The target is a bacterial DUF5069 domain-containing protein.

Target sequence: MFVSPYEKVGGLVWFPRMLRKIRLRAEGRLPEEYHAYMGLGFDRRCLRFLRIEHEALVARVLAGGSDDEILEWACTHGHRPSETEILVWNEYMIKRGWRDTDAPASEFPEYKEQYGLGHRSDILTFFDFYEVDEGRRP

Starting antibody Fv, numbered sequentially along each chain: VH: QVQLQQSGPRLVRPSQTLSLTCAISGDSVSNTGLLWNWIRQSPSRGLEWLGYTHFRKRGINDYAVSVKSRITVNPDTSRNQFTLQLNSVTPEDTALYYCARLKGLNGLNYWGQGTLVTVSS VL: QSALTQPASVSGSPGQSITISCTGTSSDDVSMEHASWYQQHPDKAPKVLLYYVSKRPSGVSSRFSGSKSGNTASLTISGLQAEDQADYHCSSFSDLVTVVFGGGTKLTVL

Modelled complex:
């Protein structure tokens, strides 16, 4: 079971989901279709936002601790975002897929159609797509 | 043992569609852990990634910006293969074409033998 | 211009060590943490030498090693041999798992 991309730790979306994928992979419970995307895509955006390396984060997660403890580690070993940076991060991430000008995000409608969800006018972003595709939202 | 065997024409006229096939043995095109890629190589451009298909319920594709308007990559589960179609070719599409398998981020670890395609009148 | 920059050529004598660099043109475009290297002999398909910067697939000689500093990955070939004469390609991934190649480096063994 995945964590919603909307879940927050320290006010940040996505980070709890990234940590969950690392834990599931280590437990042998992450479906293989997700393995190629670990540390890339939105994960990479998050890693660069916090200025940490994926391999270092994996090691830190596997050493144990709560999401809050791991975020504090990321902030001290990388970058501690300001309140404004958190706002910009969250609003950017939540809206990704809607009115983007950069490929491939600007092609979210085509991506949605490839999954058989092209008829769903209520799914406008990758975050909402994940909610439906992963069964958290009808 | 995984092997990728390519087939397709070596000469294509300008404005036509270039079609290539990559047959897979020792693995499955429908394996959701794998990305099935096309790459081409020319003396002037080196190696150039063109796109892949990733099987999740059905083929999910991503393509290089430079060819995106003209390219389609399709899996074929019944024949355990995947295909490249590149529309409206010009002489600039002349290249050595490869198919290759990507597993996770372990690099492109199996390649087809290559097909030299010439686009010429 | 390629998103990954490699020298066009390098040369060395048998027994020497040589290093080929690969630099991302912007740290925001590609993940050098996932750099890969390929060896390609004339008329042959590329063969993966290294992935994840420094990991060797089974059957690849320990004479091939990799490292990364900042946005630059490096392939080092120690104990250079005549059969190492080939083209060497670096590669990595964009944010969305699209594959990016460098321009390639021709290694000449003198």
């Amino acid at each position: 079971m995945f964590v919603s991309p909307y879940e927050k730790v320290g006010g940040l979306v996505w980070f709890p989901r990234m940590l969950r994928k690392i834990r599931l992979r280590a437990e042998g419970r992450l479906p293989e279709e997700y393995h190629a995307y670990m540390g890339l895509g939105f994960d990479r955006r998050c890693l660069r936002f916090l200025r940490i390396e994926h391999e270092a984060l994996v090691a830190r997660v596997l050493a144990g601790g709560s999401d809050d403890e791991i975020l504090e580690w990321a902030c001290t070993h990388g970058h501690r975002p300001s309140e404004t940076e958190i706002l910009v991060w969250n609003e950017y991430m939540i809206k990704r897929g809607w009115r983007d000008t950069d490929a491939p995000a600007s092609e979210f409608p085509e991506y949605k159609e490839q999954y058989g969800l092209g008829h769903r006018s209520d799914i406008l972003t990758f975050f909402d797509f994940y909610e439906v595709d992963e069964g958290r939202r009808p | 043992q995984v092997q990728l065997q390519q087939s397709g024409p070596r000469l294509v006229r300008p404005s036509q569609t270039l079609s290539l096939t990559c047959a897979i043995s020792g693995d499955s095109v429908s394996n959701t852990g794998l990305l099935w890629n096309w790459i081409r190589q020319s003396p002037s451009r080196g190696l150039e990634w063109l796109g892949y298909t990733h099987f999740r319920k059905r083929g999910i594709n991503d393509y290089a910006v430079s060819v995106k308007s003209r390219i389609t990559v399709n899996p074929d589960t019944s024949r355990n293969q995947f295909t490249l179609q590149l529309n409206s070719v010009t002489p600039e599409d002349t290249a050595l074409y490869y198919c290759a398998r990507l597993k996770g981020l372990n690099g492109l670890n199996y390649w087809g033998q290559g097909t030299l395609v010439t686009v010429s009148s | 211009q390629s998103a990954l920059t490699q020298p066009a050529s390098v040369s060395g004598s048998p027994g020497q060590s040589i290093t080929i660099s690969c630099t991302g043109t912007s740290s925001d475009d590609v993940s050098m943490e996932h750099a890969s290297w390929y060896q390609q002999h004339p008329d042959k398909a590329p063969k993966v030498l290294l992935y994840y910067v420094s990991k060797r697939p089974s059957g690849v000689s320990s004479r091939f090693s990799g490292s990364k500093s900042g946005n630059t990955a490096s392939l080092t070939i120690s104990g250079l041999q005549a059969e190492d004469q080939a083209d060497y390609h670096c590669s990595s991934f964009s944010d969305l798992v699209t594959v990016v190649f460098g321009g390639g480096t021709k290694l000449t063994v003198l």

All structures and binding effects described here are computed predictions rather than measurements.

Trial 1. What happens when the starting design takes heavy R56L and light D28A?

Result: The pair is predicted to be harmful. Heavy Arg56 forms salt bridges with target Glu33 and Asp133, and light Asp28 forms one with target Arg48. Uncharged replacements cannot keep these, which may explain the loss, though the variant's placement is uncertain.

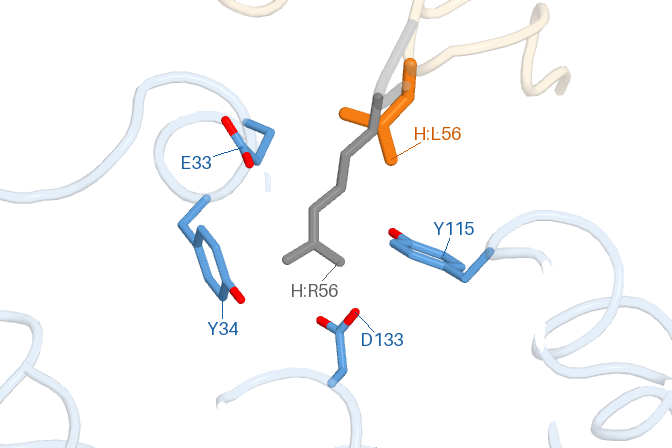
Heavy R56L near target Glu33, Tyr34, Tyr115 and Asp133, with the old side chain gray, the new one orange and target residues blue. Only one of the repeated predictions is pictured each time, with dashes for its possible hydrogen bonds; the discussion ignores those that don't recur across predictions.

Trial 2. How does light D29Y, in CDR-L1, fare?

Result: It comes out far behind in the prediction. Light Asp29 only grazes target Arg44 and Arg48, but its negative charge may suit that basic patch. The tyrosine variant cannot be placed reliably.

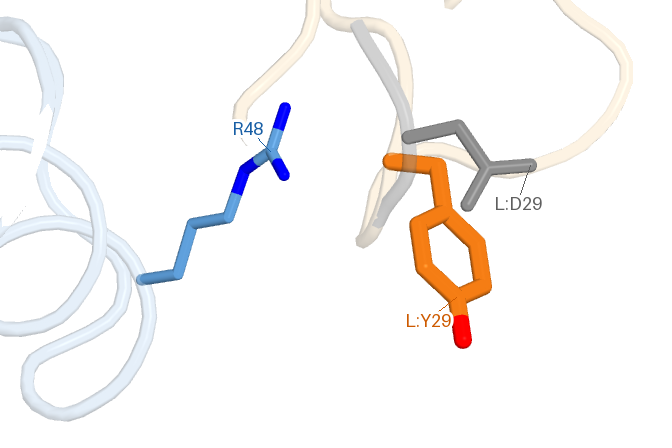
Light D29Y beside target Arg48.

Trial 3. What does light L96F do in CDR-L3?

Result: The mutation is predicted to be damaging. Both side chains rest against target Pro104, but heavy Thr32 and His54 lose contact with target Glu33, and His54 loses its hydrogen bond to target Tyr37. The ring may shift how the antibody sits.

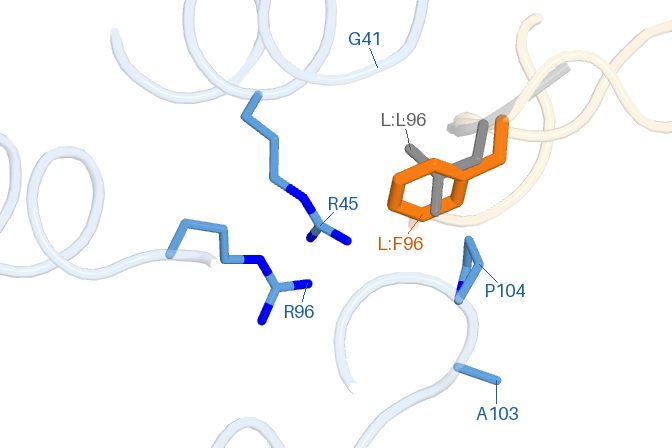
Light L96F among target Gly41, Arg45, Arg96, Ala103 and Pro104.

Trial 4. What if heavy R56K accompanies light D29R?

Result: This is predicted to be very harmful, and no dependable binding geometry emerges. Lysine keeps the charge but may not span target Glu33, Tyr34 and Asp133 as arginine does. Light Arg29 could also repel target Arg44 and Arg48.

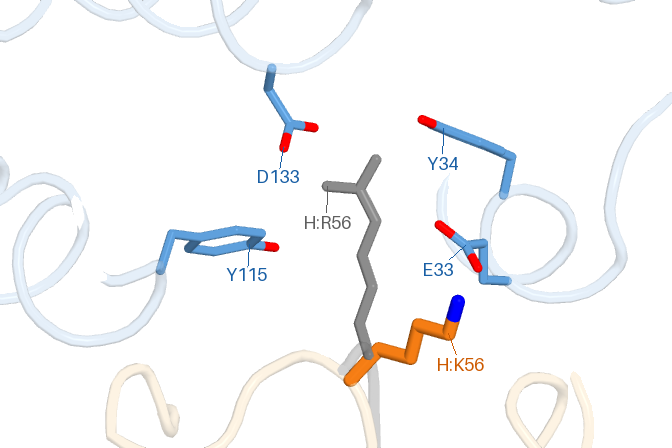
Heavy R56K, laid onto the earlier design's pose, with target Glu33, Tyr34, Tyr115 and Asp133.

Trial 5. How do heavy R56M and heavy L105W work together?

Result: They come out far behind in the prediction, so the start remains the running best. Methionine cannot form the salt bridges of heavy Arg56, and tryptophan may crowd the spot where heavy Leu105 meets target Leu40. The modelled complex is too uncertain to check either idea.

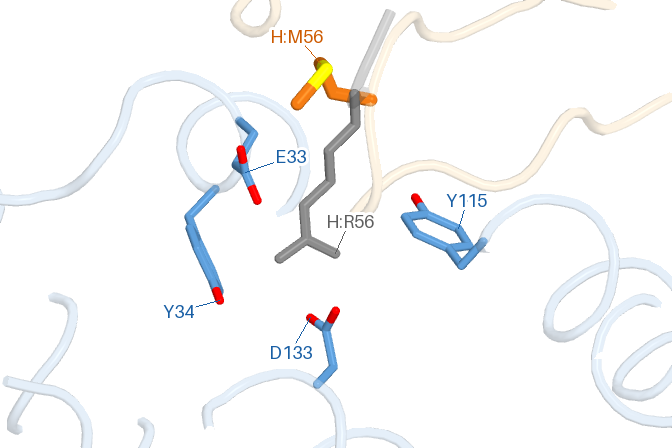
Heavy R56M with target Glu33, Tyr34, Tyr115 and Asp133.

Trial 6. What follows from light F93R in CDR-L3?

Result: It is predicted to be highly advantageous and becomes the running best. Arginine keeps phenylalanine's contact with target Leu40 and adds a hydrogen bond to the backbone of target Ala36. A long stem with a polar tip seems to suit this site, outweighing some lost bonds from heavy Arg56 and Arg58.

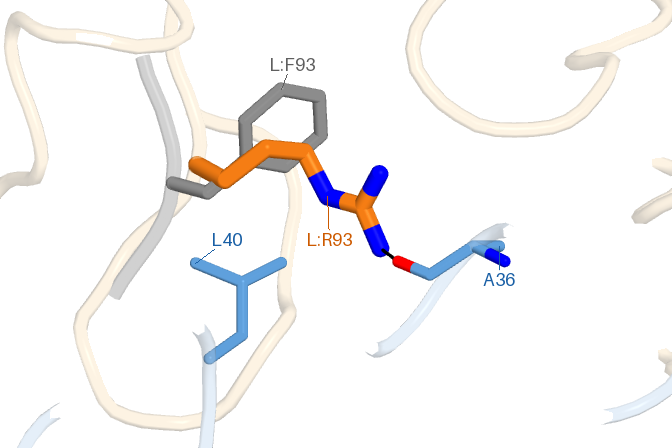
Light F93R beside target Ala36 and Leu40.

Trial 7. What do heavy T32Y and heavy H54V bring?

Result: The pair comes out behind in the prediction. Heavy Thr32 and His54 both lie against target Glu33, and the histidine also hydrogen-bonds to target Tyr37. Their replacements only skim this helix, suggesting a looser fit.

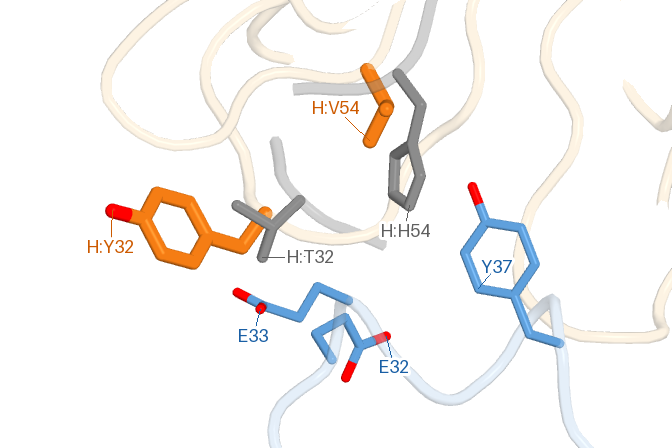
Heavy H54V and T32Y with target Glu32, Glu33 and Tyr37.

Trial 8. How does the design respond to heavy G59F and light T98R?

Result: Together they are predicted to be helpful, and both join the running best. Light Thr98 has no lasting target contact, whereas arginine reaches target Glu107 in a salt bridge. Heavy position 59 only brushes target Gln114 either way, though nearby heavy Arg56 and Arg58 regain their lost bonds. Either mutation could contribute.

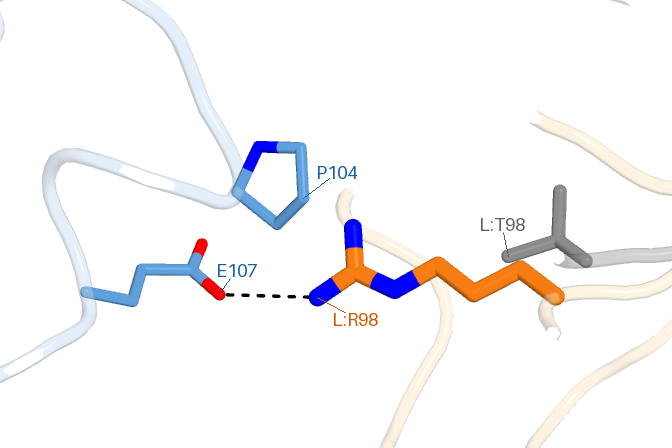
Light T98R near target Pro104 and Glu107.

Trial 9. What is the effect of light S94T?

Result: It is predicted to be harmless, with no clear gain, and is not kept. Serine and threonine both scarcely reach target Leu40, so the extra methyl group probably has little to do.

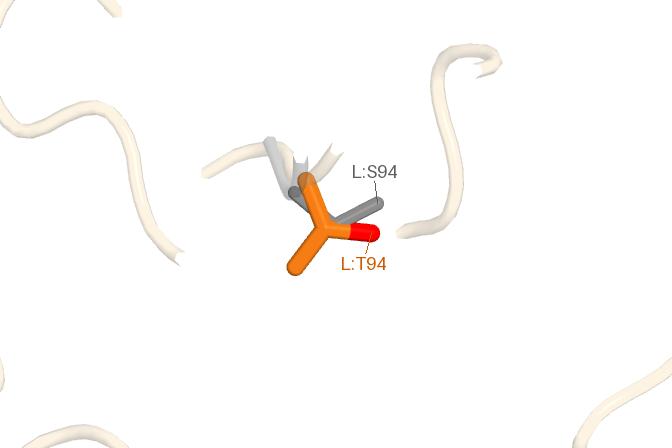
Light S94T, with no target residue close enough to be drawn.

Trial 10. What does heavy T32Y do alone?

Result: It is predicted to be very damaging. In the running best, threonine only grazes target Glu32 and Glu33, while tyrosine settles against Glu33. The contacts do not explain this drop.

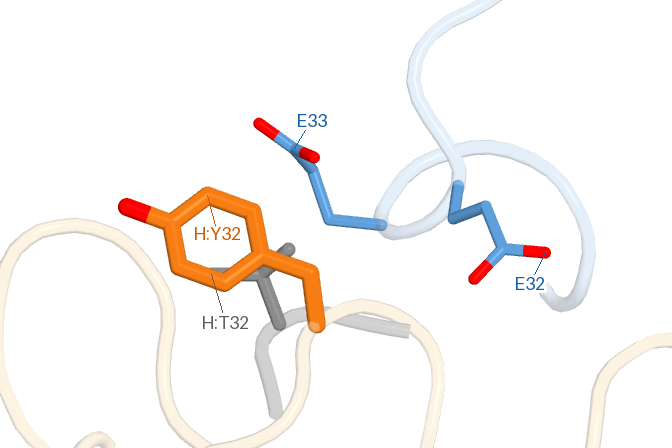
Heavy T32Y beside target Glu32 and Glu33.

Trial 11. What about heavy G33R with heavy R56W?

Result: The variant comes out far behind in the prediction. Heavy Arg33 gains a salt bridge to target Glu32, and tryptophan lies against target Glu33 and Tyr34. However, the bridges from heavy Arg56 to target Glu33 and Asp133 vanish, as does the hydrogen bond from light Arg93. The new contacts apparently cannot compensate.

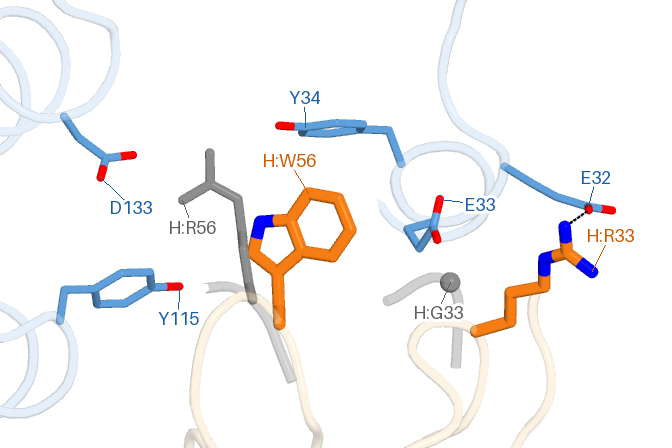
Heavy R56W and G33R with target Glu32, Glu33, Tyr34, Tyr115 and Asp133.

Trial 12. Where do heavy K57N and light S27Y leave the design?

Result: They are predicted to be harmful. Heavy Lys57 holds target Asp133 through a salt bridge and a hydrogen bond, while the backbone of light Ser27 bonds to target Arg44. Neither replacement stays in contact, so either loss may matter.

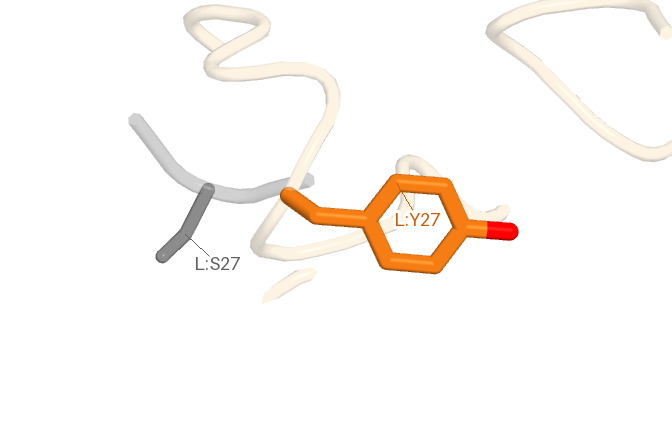
Light S27Y, with the old binder laid onto the new pose and no target residue close enough to be drawn.

Trial 13. What comes of heavy L34S with light L96R?

Result: The pair comes out ahead in the prediction and enters the running best. Light Arg96 keeps leucine's contact with target Pro104, adds one with Tyr111 and forms a salt bridge with Glu107. Heavy position 34 stays clear of the target, but serine could act indirectly, and heavy Tyr52 and His54 gain hydrogen bonds to target Tyr37. The credit cannot be divided.

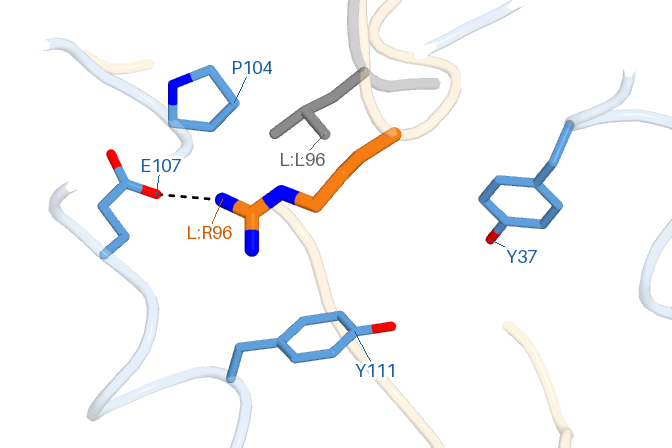
Light L96R among target Tyr37, Pro104, Glu107 and Tyr111.

Trial 14. How do heavy L35Q and light R93H fare?

Result: They are predicted to be very harmful. Histidine still meets target Leu40 but lacks arginine's bond to the Ala36 backbone, perhaps because it is shorter. Heavy position 35 only brushes target Ala36 and Tyr37 before and after, though glutamine may share the blame.

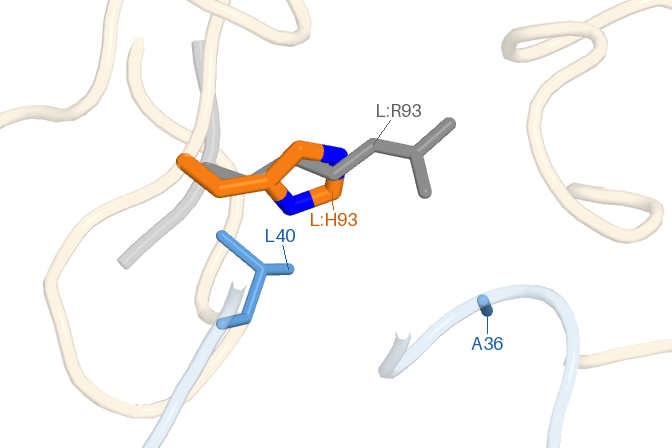
Light R93H beside target Ala36 and Leu40.

Trial 15. What if light E33H is paired with light V97L?

Result: This comes out behind in the prediction. Light Glu33 sits near the like charge of target Glu53, yet it hydrogen-bonds to the backbone of target His54 and Glu55. Histidine gives up those bonds, which may cost more than easing the repulsion saves. Light Leu97 keeps valine's contacts with target Ala36 and Tyr37, but heavy-chain hydrogen bonds to Tyr37 disappear.

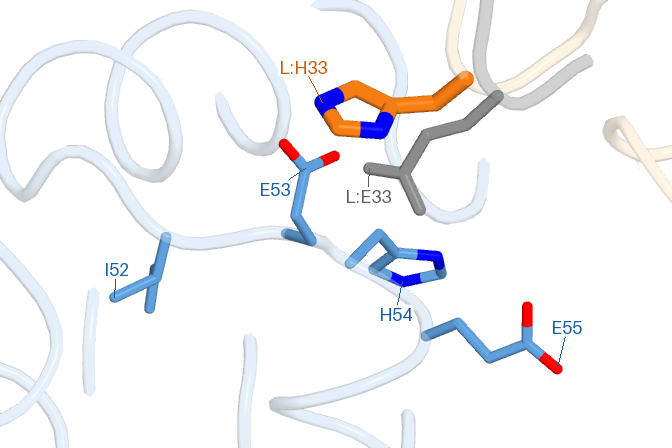
Light E33H with target Ile52, Glu53, His54 and Glu55.

Trial 16. What does heavy G104Y do in CDR-H3?

Result: It is predicted to be severely damaging. Tyrosine presses against target His35 and Ala36, which glycine hardly reaches, while heavy Tyr52 and His54 lose their hold on target Tyr37. The added bulk may pry that part of the interface apart.

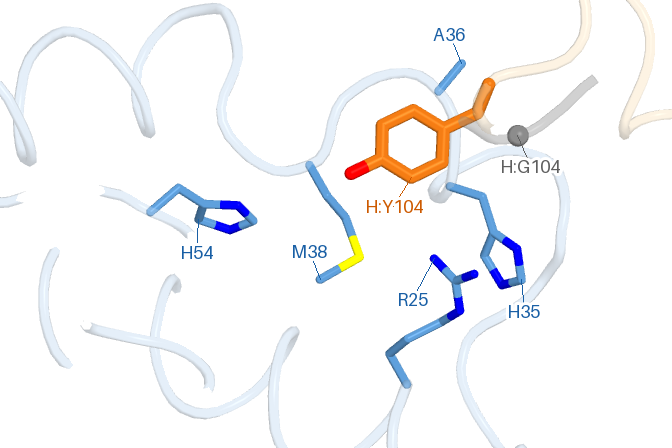
Heavy G104Y among target Arg25, His35, Ala36, Met38 and His54.

Trial 17. What happens with heavy R58L and heavy N61L?

Result: The pair comes out far behind in the prediction. Heavy Leu58 still touches target Tyr115, but both positions lose their hydrogen bonds to target Gln114. Neighbouring heavy Arg56 and Lys57 also lose bonds, suggesting a wider disturbance of CDR-H2.

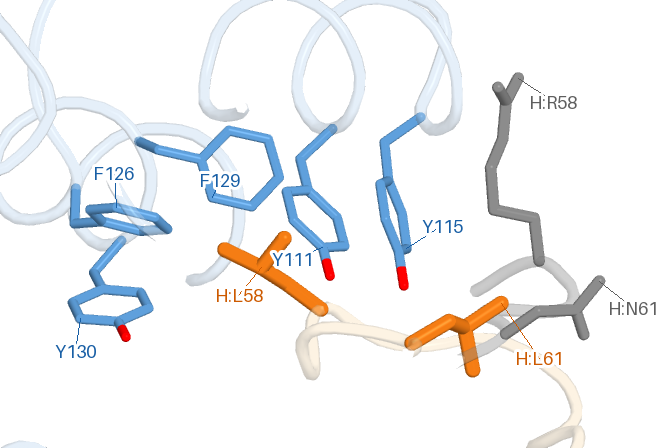
Heavy R58L and N61L, with the old binder laid onto the new pose, near target Tyr111, Tyr115, Phe126, Phe129 and Tyr130.

The overall best is the design from trial 13, carrying heavy L34S and G59F with light F93R, L96R and T98R. It comes out far ahead of the start in the prediction, with a confidently modelled interface.

Final sequence: VH: QVQLQQSGPRLVRPSQTLSLTCAISGDSVSNTGSLWNWIRQSPSRGLEWLGYTHFRKRFINDYAVSVKSRITVNPDTSRNQFTLQLNSVTPEDTALYYCARLKGLNGLNYWGQGTLVTVSS VL: QSALTQPASVSGSPGQSITISCTGTSSDDVSMEHASWYQQHPDKAPKVLLYYVSKRPSGVSSRFSGSKSGNTASLTISGLQAEDQADYHCSSRSDRVRVVFGGGTKLTVL

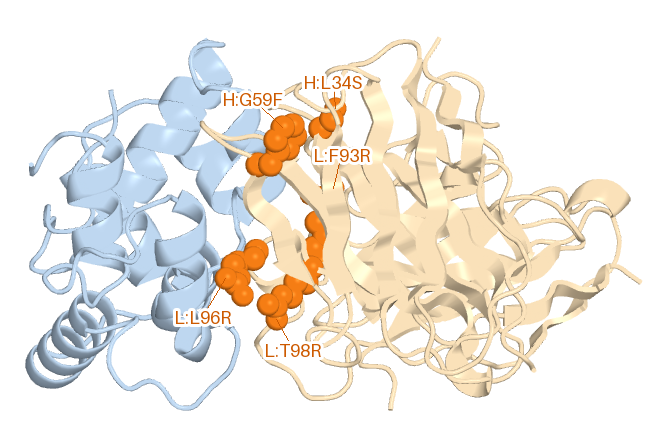
The whole final complex, with the target pale blue, the binder pale orange and side chains that differ from the start as orange spheres.

Against this target, the predictions favor long, positively charged side chains in CDR-L3. The clearest case is light Arg93, which lies against target Leu40 and bonds to the Ala36 backbone. Light Arg96 and Arg98 pair with target Glu107, although each arrives alongside another mutation. Facing target Arg45 and Arg48, the favored design is acidic, using light Asp28, Asp29 and Asp95. It also keeps light Glu33 bonded to the backbone of target His54 and Glu55.

On the heavy chain, the predictions favor preserving the polar contacts of CDR-H2: Tyr52 and His54 with target Tyr37, Arg56 with target Glu33 and Asp133, Lys57 with target Asp133, and Arg58 and Asn61 with target Gln114. Every replacement of heavy Arg56 falls behind, though none is tested alone. The predictions disfavor tyrosine at heavy 32, heavy 104 and light 29, and phenylalanine at light 96. Matched charges and well-placed hydrogen bonds appear to count for more here than added bulk at the interface.